An arginine projects from one of the target's helices, offering a positive tip and a long hydrocarbon stem, with more arginines and lysines around it. The target is a MADF domain-containing protein from Arctia plantaginis, possibly just one domain of it, and the binder is a helical minibinder of 79 residues. Nothing here rests on binding measurements: every structure and every effect is a prediction.

Target sequence: MNEELLISLVQKYRELYDLGDPRYHDEQRRMNIWQEIAQILNETPANCKERWKRIRDNYRRAKKLRVTKSGQAATNIKPIRFDKELSFLSPFICNEHNKI

Starting binder: SFSKEEKRKIKKLFKKLDSKEAVDKILDKFGIKDIDKYDLEDYLYFIESGDEEAFIELLEYLIDNYNISASKIISILKQ

Co-folded model of the target and the binder:
């Protein structure tokens, strides 16, 4: 599937990634969003959700890698794939404690 | 899926191996040509950064998706 388009579509719907959004826990709204994204991509909603979860988890893992390295080593780490496109996630990507 | 003992063996081997070469050897040995190259690239990104858990995760992915024996993979890594 077109992952760059998937990322851009998720970015449009704050409900999918911002825990502070009033509709973050609105499961019907979330289902409708995934159905729309899936239709645009010509994919199933399940495949879109699974792919997004993988992209987000890899981005979170890459950010954690930068935090756990110090000094010059941190500045030499190359960007993960889609680092630029995923930059909107930076305020929302945290360890397990911030998922509350 | 690897046992705790098998994971310990793999982590010891990871410190001695060229892990990219080891992955390529396993893929070649079992004729794996249809692995998603973006998924493989993401695993390799973390593996090249010294992430032992990402190496184990990739090997478990191969076991689960290609019905490869865990013991066979460990045998190849020891070569």
């Amino acid at each position: 599937m077109n992952e760059e388009l998937l990322i851009s579509l998720v970015q449009k719907y704050r409900e999918l990634y911002d825990l502070g959004d009033p509709r973050y826990h609105d499961e019907q709204r979330r289902m409708n969003i995934w159905q729309e994204i899936a239709q645009i991509l010509n994919e199933t909603p399940a495949n879109c959700k699974e792919r997004w979860k993988r992209i987000r988890d890899n981005y979170r893992r890459a950010k954690k890698l930068r935090v756990t390295k110090s000094g010059q080593a941190a500045t030499n780490i190359k960007p993960i794939r889609f680092d630029k496109e995923l930059s909107f996630l930076s305020p929302f990507i945290c360890n397990e404690h911030n998922k509350i | 899926s690897f046992s705790k003992e098998e994971k310990r063996k793999i982590k010891k081997l990871f410190k001695k191996l060229d892990s990219k070469e080891a992955v390529d050897k396993i893929l070649d040995k079992f004729g794996i040509k249809d692995i998603d190259k973006y998924d493989l690239e993401d695993y390799l990104y973390f593996i090249e950064s010294g992430d032992e858990e990402a190496f184990i995760e990739l090997l478990e992915y191969l076991i689960d998706n290609y019905n490869i024996s865990a013991s066979k993979i460990i045998s190849i890594l020891k070569q």

That arginine is the target's Arg61. The binder approaches it mainly with helix 3, the following loop and helix 4. Every replacement is in the binder, and each mutant is made from and compared with the current lead, which at first is the starting design.

What does E57K do? The binder's Glu57, in helix 4, forms a salt bridge with the target's Arg61.

Result: The replacement is predicted to be harmful. Lys57 puts a positive charge beside Arg61, probably turning attraction into repulsion.

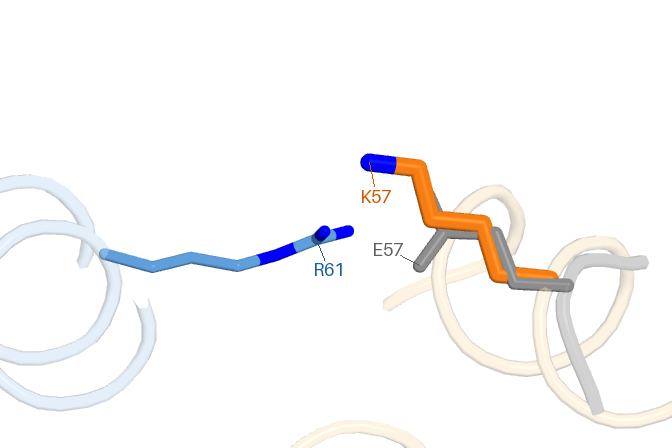
E57K near the target's Arg61, with the old side chain in gray, the new one in orange and target residues in blue. Only one of the repeated predictions is pictured each time, with dashes for its possible hydrogen bonds; the description keeps to bonds found in a majority of the models.

How does the binder fare with D36E and E48A? Its loop residue Asp36 has no consistent contact with the target, and Glu48 in helix 3 only grazes the target's Lys78.

Result: The pair is predicted to destabilize the complex. The mutant cannot be placed reliably on the target, and such faint original contacts do not explain why.

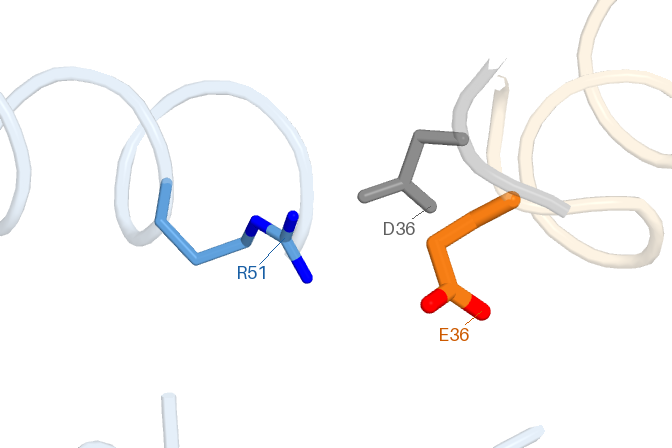
D36E and the target's Arg51.

What follows from Y38F with E53Q? The binder's Tyr38, in helix 3, rests against the target's Arg81 and makes a backbone hydrogen bond with it. Glu53 in helix 4 brushes the target's Arg61.

Result: This mutant is predicted to be harmful to binding. Phe38 keeps the Arg81 contacts and adds packing with the target's Glu3, Arg51, Ile55 and Phe82, while Gln53 still brushes Arg61. The binder's Phe46, however, leaves the target's Ile80. That loss or the missing charge at 53 may outweigh the added packing.

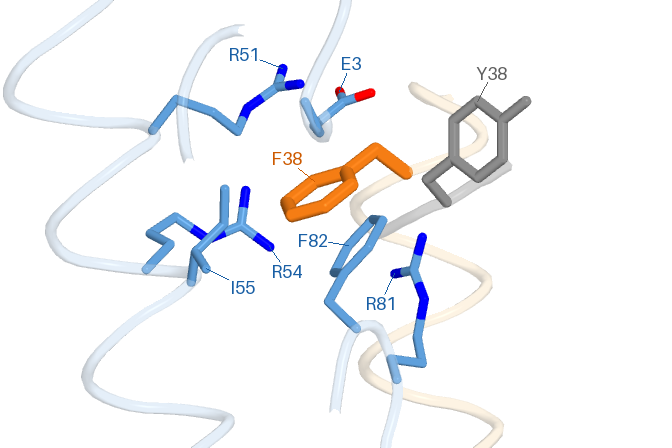
Y38F among the target's Glu3, Arg51, Arg54, Ile55, Arg81 and Phe82.

What happens with D39E? The binder's Asp39, in helix 3, forms salt bridges with the target's Arg51 and Arg54 and lies against the latter.

Result: The change is predicted to be harmless, though without benefit. Glu39 loses the bridges and only skims Arg54. A negative charge near these arginines may be enough without exact pairing. The starting design remains the current lead.

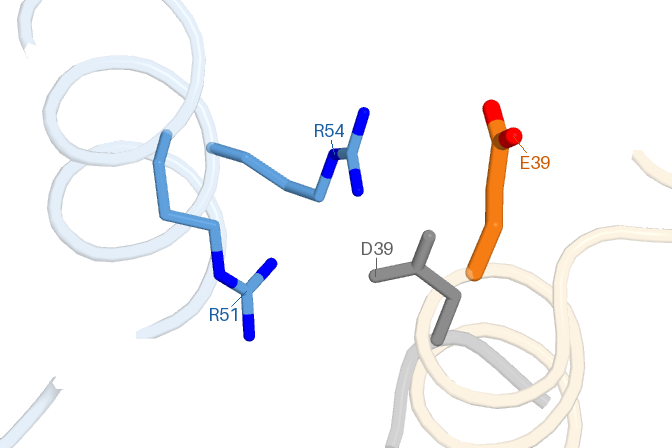
D39E beside the target's Arg51 and Arg54.

What about Y38D with S49N, both in helix 3? The binder's Tyr38 packs and hydrogen-bonds with the target's Arg81, and Ser49 touches the target's Leu65.

Result: Together they are predicted to be helpful, and this mutant becomes the current lead. Asp38 still lies against Arg81, while Asn49 keeps Leu65 and hydrogen-bonds to the target's Lys69. The binder shifts: its Asp36 and Asp39 now pair with Arg81, and its Glu41 with the target's Lys78. The salt bridges from binder Asp39 to Arg54 and from binder Asp42 to Arg81 are lost, as is the hydrogen bond from binder Tyr45 to the Lys78 backbone. Extra negative charge and a longer polar side chain plausibly suit this basic surface, but their shares cannot be separated.

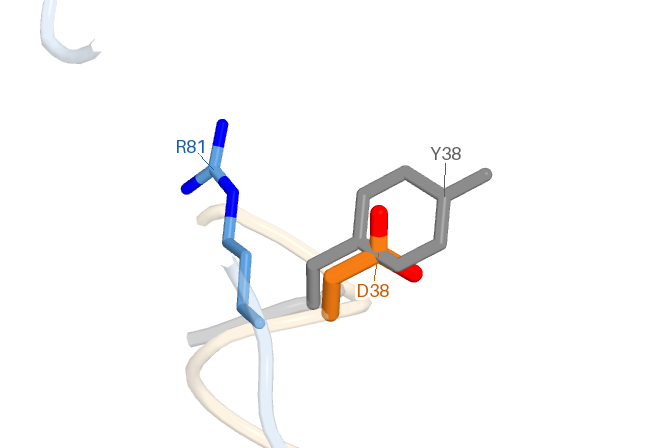
Y38D at the target's Arg81, with the old binder overlaid on the new pose.

What is the effect of A54H? The binder's Ala54, in helix 4, sits against the target's Arg61.

Result: Histidine is predicted to be very harmful. No dependable binding pose emerges, perhaps because a ring crowds the spot where a methyl group fits against the arginine.

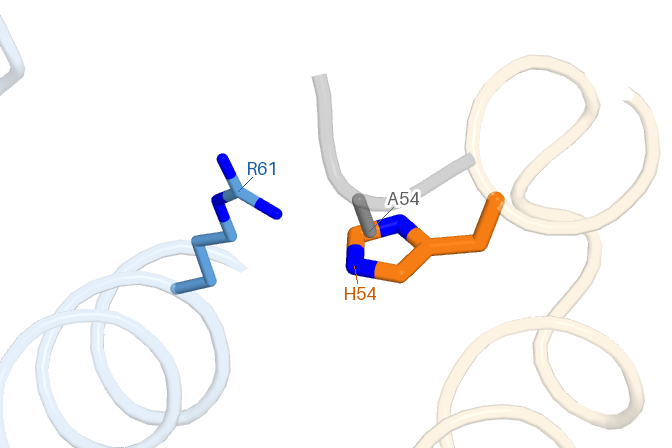
A54H next to the target's Arg61.

How do F46A and D51E affect the complex? The binder's Phe46, in helix 3, nestles among the target's Asn58, Arg61, Ala62 and Ile80. Its loop residue Asp51 lies along Arg61 and forms a salt bridge with it.

Result: They are predicted to destabilize it greatly, and the binder's placement becomes uncertain. Removing the ring probably empties a packing site, though the longer acid at 51 may also contribute.

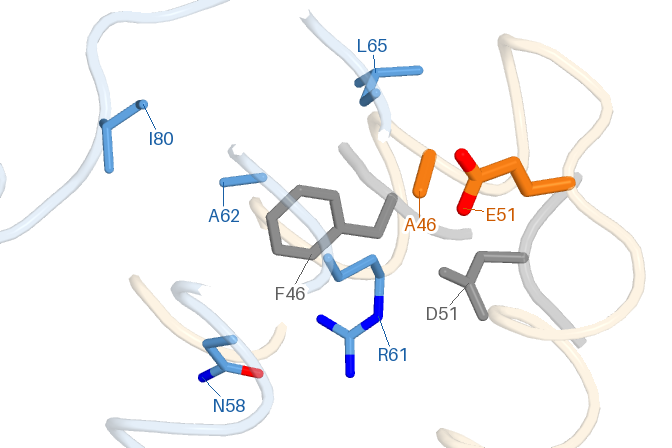
F46A and D51E with the target's Asn58, Arg61, Ala62, Leu65 and Ile80.

What does D36Y do? In the current lead, the binder's Asp36 forms a salt bridge with the target's Arg81.

Result: The replacement is predicted to be harmful. Tyr36 leans on the target's Arg54 instead, which apparently does not repay the lost charge pair.

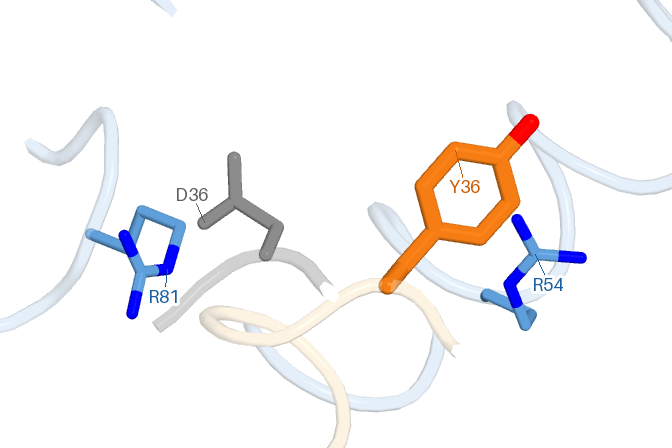
D36Y with the target's Arg54 and Arg81.

What comes of D38E with F46H? The binder's Asp38 lies against the target's Arg81, and Phe46 against the target's Asn58, Arg61, Ala62 and Ile80.

Result: A large destabilization of the complex is predicted. His46 hydrogen-bonds to Asn58 and keeps Arg61 and Ala62, but loses Ile80. Glu38 makes only glancing contacts. The binder moves, and its Asp39 regains the target's Arg54, but the bridges from binder Asp36 and Asp39 to Arg81 and from Glu41 to the target's Lys78 disappear. A smaller, more polar ring may seat poorly, although it is not tested alone.

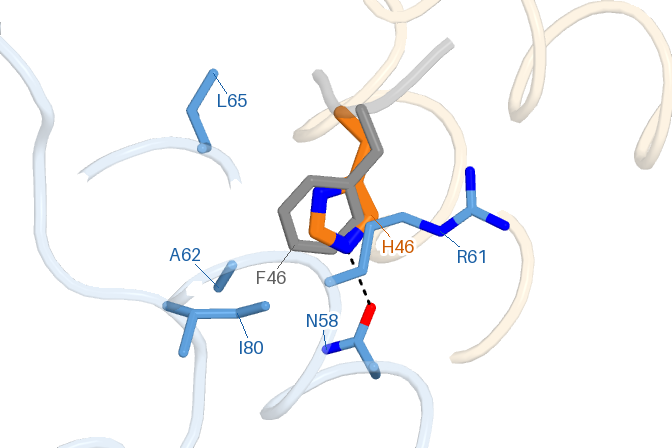
F46H among the target's Asn58, Arg61, Ala62, Leu65 and Ile80.

What happens with F46M and D51L? The binder's Phe46 and Asp51 both touch the target's Arg61, the ring also reaching Asn58, Ala62 and Ile80 and the acid supplying a salt bridge.

Result: This combination is predicted to be very harmful, leaving no trustworthy pose. Methionine is nonpolar but lacks a rigid, flat face, and leucine cannot form a salt bridge. Either could be responsible.

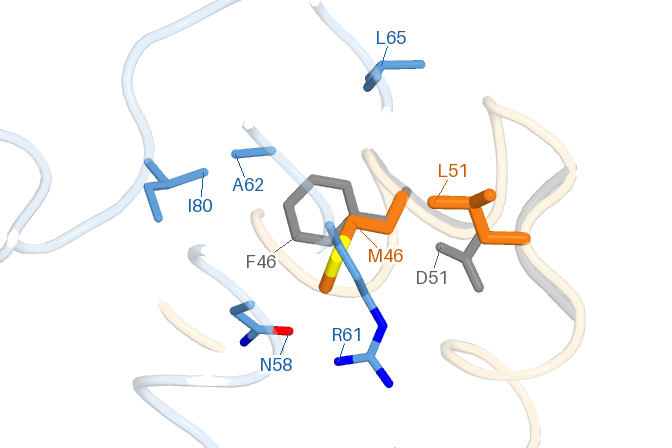
F46M and D51L overlaid on the earlier pose, near the target's Asn58, Arg61, Ala62, Leu65 and Ile80.

How does D39A fare? The binder's Asp39 now pairs with the target's Arg51 and Arg81.

Result: Alanine is predicted to destabilize the complex. It merely rests against the target's Arg54, and the binder's Asp36 switches from Arg81 to Arg54. Since glutamate is tolerated here in the starting design, the negative charge seems to be what counts.

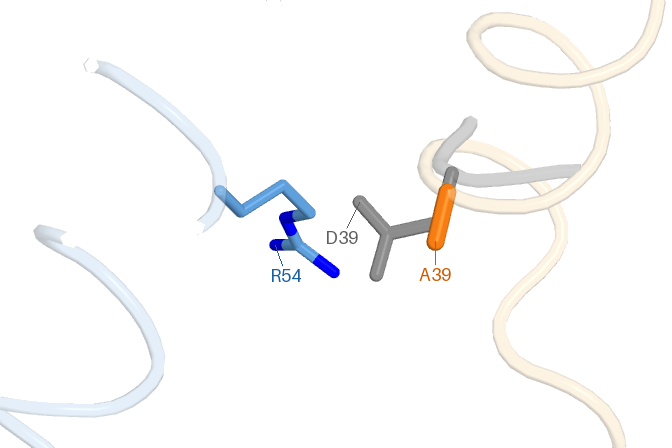
D39A by the target's Arg54, with the old binder overlaid on the new pose.

What does F46K do? The binder's Phe46 occupies the patch formed by the target's Asn58, Arg61, Ala62 and Ile80.

Result: This single replacement is predicted to be very harmful. The binder has no reliable position on the target. Lysine removes the ring and would bring a positive charge close to Arg61, so both shape and charge probably work against it.

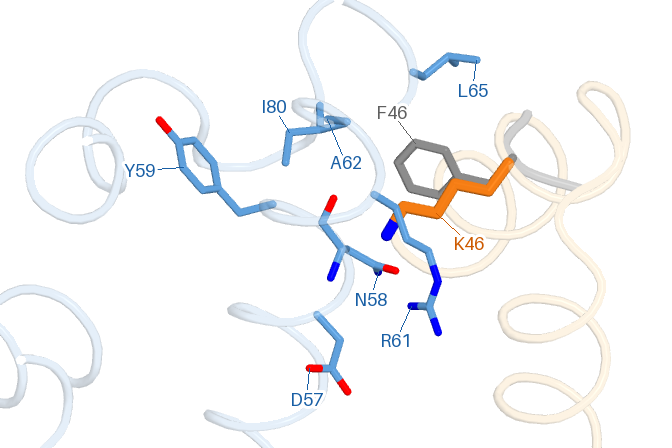
F46K overlaid on the earlier pose, with target residues including Asn58, Arg61, Ala62 and Ile80.

What about E41R with F46Y? The binder's Glu41, in helix 3, pairs with the target's Lys78, and Phe46 packs around the target's Asn58, Arg61, Ala62 and Ile80.

Result: The two are predicted to destabilize the complex severely, and the pose is again uncertain. Arg41 might repel Lys78, or the tyrosine hydroxyl might not fit. This mutant cannot tell the explanations apart.

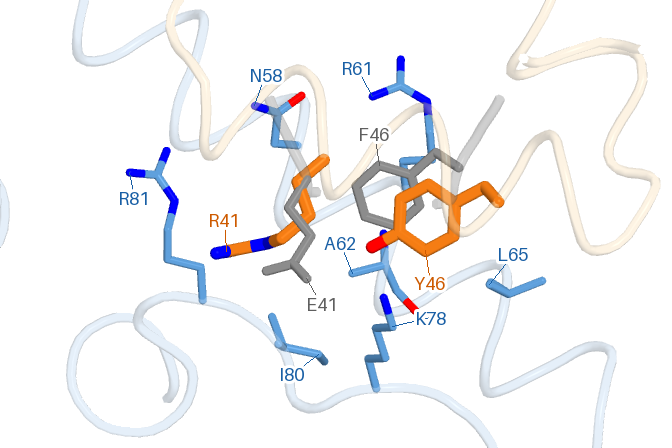
F46Y and E41R with the target's Asn58, Arg61, Ala62, Leu65, Lys78, Ile80 and Arg81.

What follows from D24L with D38E? The binder's Asp24, in helix 2, makes no lasting contact with the target. Asp38 touches the target's Arg81 without a salt bridge.

Result: The pair is predicted to stabilize the complex and is carried forward in the current lead. Glu38 forms a salt bridge with Arg81, and the binder's Glu53 gains one with the target's Arg61, while Glu41 lets go of the target's Lys78. Glutamate's extra reach is a plausible reason, though Leu24, still away from the interface, could act through the binder's fold. The gain also suggests that histidine is the main problem in the earlier D38E and F46H mutant.

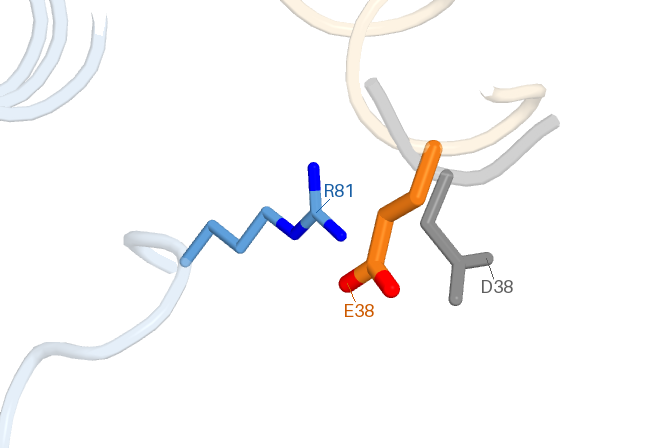
D38E at the target's Arg81.

How do D36R and D42E change things? The binder's Asp36 pairs with the target's Arg81 but sits near the like-charged target Glu3. Asp42, in helix 3, now pairs with the target's Lys78.

Result: They are predicted to be harmless, with no real gain, so the current lead stays. Arg36 pairs with Glu3 but approaches the target's positive Arg51 and Arg81. Glu42 takes up a salt bridge with Arg81 and hydrogen-bonds to the target's Asn58, while the binder's Glu38 and Glu53 lose their bridges. Gains and losses appear to cancel, so an acid at 36 is not indispensable in every setting.

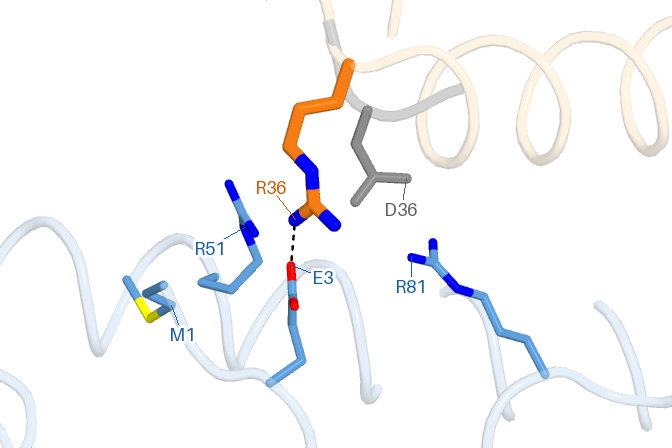
D36R with the target's Met1, Glu3, Arg51 and Arg81.

What is the effect of D42Y with A54Y? The binder's Asp42 forms a salt bridge with the target's Lys78, and Ala54 touches the target's Arg61.

Result: The mutant is predicted to be very harmful to binding. Tyr42 lies against the target's Asn58 and Ile80, and Tyr54 against Arg61, but the binder shifts and its Asp36 and Asp39 lose salt bridges to the target's Arg81 and Arg51. The added bulk probably pulls the charges out of register. Crowding at 54 would also fit the histidine result.

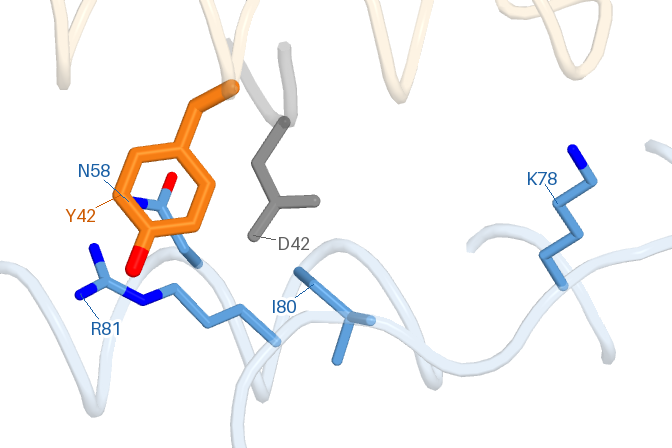
D42Y among the target's Asn58, Lys78, Ile80 and Arg81.

What happens with D36Y and E57P? The binder's Asp36 pairs with the target's Arg81, close to Glu3. Its Glu57 pairs with the target's Arg61, close to the target's Asp57.

Result: A strongly harmful effect is predicted. Tyr36 and Pro57 hardly reach the target, and the binder's Glu38 and Glu53 also lose their salt bridges. D36Y is already unfavorable alone in an earlier lead, and proline likely adds to the cost by removing an acid and disturbing helix 4.

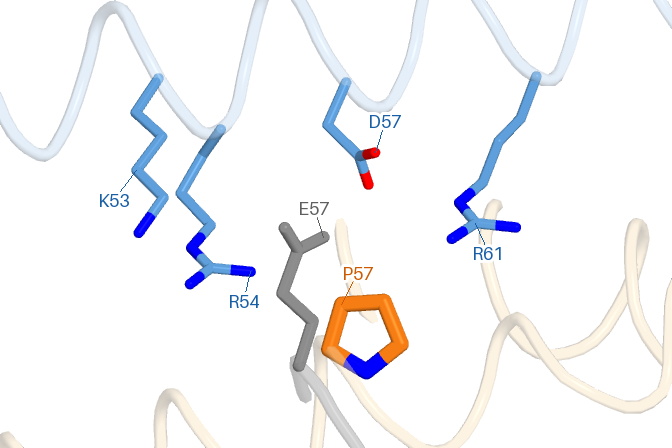
E57P near the target's Lys53, Arg54, Asp57 and Arg61.

How does the binder fare with F46L and E53N? Its Phe46 now rests on the target's Asn58, Arg61 and Ala62, and its Glu53 forms a salt bridge with Arg61.

Result: The pair is predicted to destabilize the complex greatly. No convincing pose is found. Leucine may be a poor stand-in for the flat ring, and asparagine gives up a charge beside Arg61.

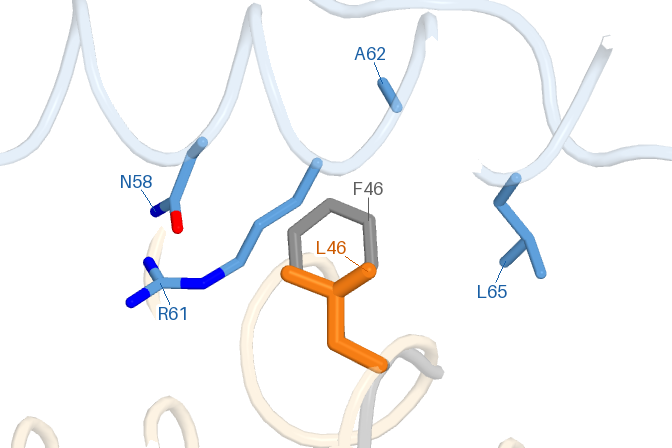
F46L overlaid on the earlier pose, with the target's Asn58, Arg61, Ala62 and Leu65.

What does E57D do? The binder's Glu57 pairs with the target's Arg61 while lying near the target's like-charged Asp57.

Result: The replacement is predicted to be helpful, and the mutant becomes the current lead. Aspartate keeps both the salt bridge and the like-charged neighbor, so the contacts do not explain the gain. A shorter side chain may simply give up less freedom on binding.

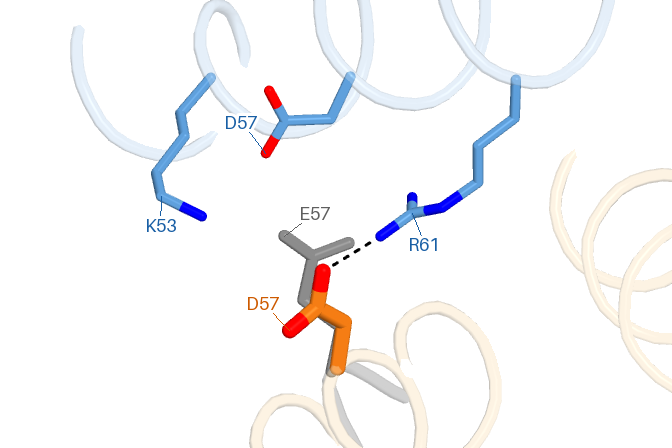
E57D with the target's Lys53, Asp57 and Arg61.

This mutant is the best design overall, predicted to bind far better than the start and with a confidently modelled interface. Relative to the start, it carries D24L, Y38E, S49N and E57D.

Final binder: SFSKEEKRKIKKLFKKLDSKEAVLKILDKFGIKDIDKEDLEDYLYFIENGDEEAFIDLLEYLIDNYNISASKIISILKQ

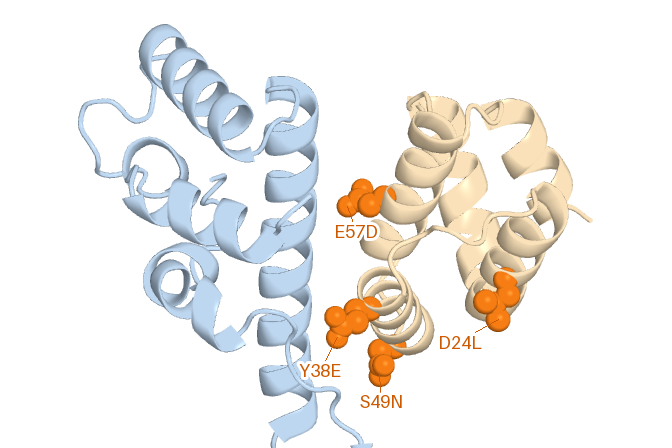
The final complex, with the target in pale blue, the binder in pale orange and the side chains that differ from the start as orange spheres.

For this target, the predictions favor an acidic binder face built around a phenylalanine. The binder's Phe46 lies on the target's Asn58, Arg61 and Ala62, and every mutant lacking it is predicted to fare much worse, although only lysine is tested alone. Around the target's Arg61, they favor acids at binder positions 51, 53 and 57, with aspartate preferred at 57, and a small alanine at 54.

On the other side, the favored design sets the binder's Asp36, Glu38 and Asp39 against the target's Arg81, with Asp39 also reaching Arg51 and Arg54, and Asp42 against the target's Lys78. The binder's Tyr45 and Asn49 cover the target's Leu65, though their individual worth is untested. The predictions argue against positive charge beside Arg61, bulky rings at 54, proline at 57, and trading the acids at 36 or 39 for uncharged side chains, even when the exchange brings new packing.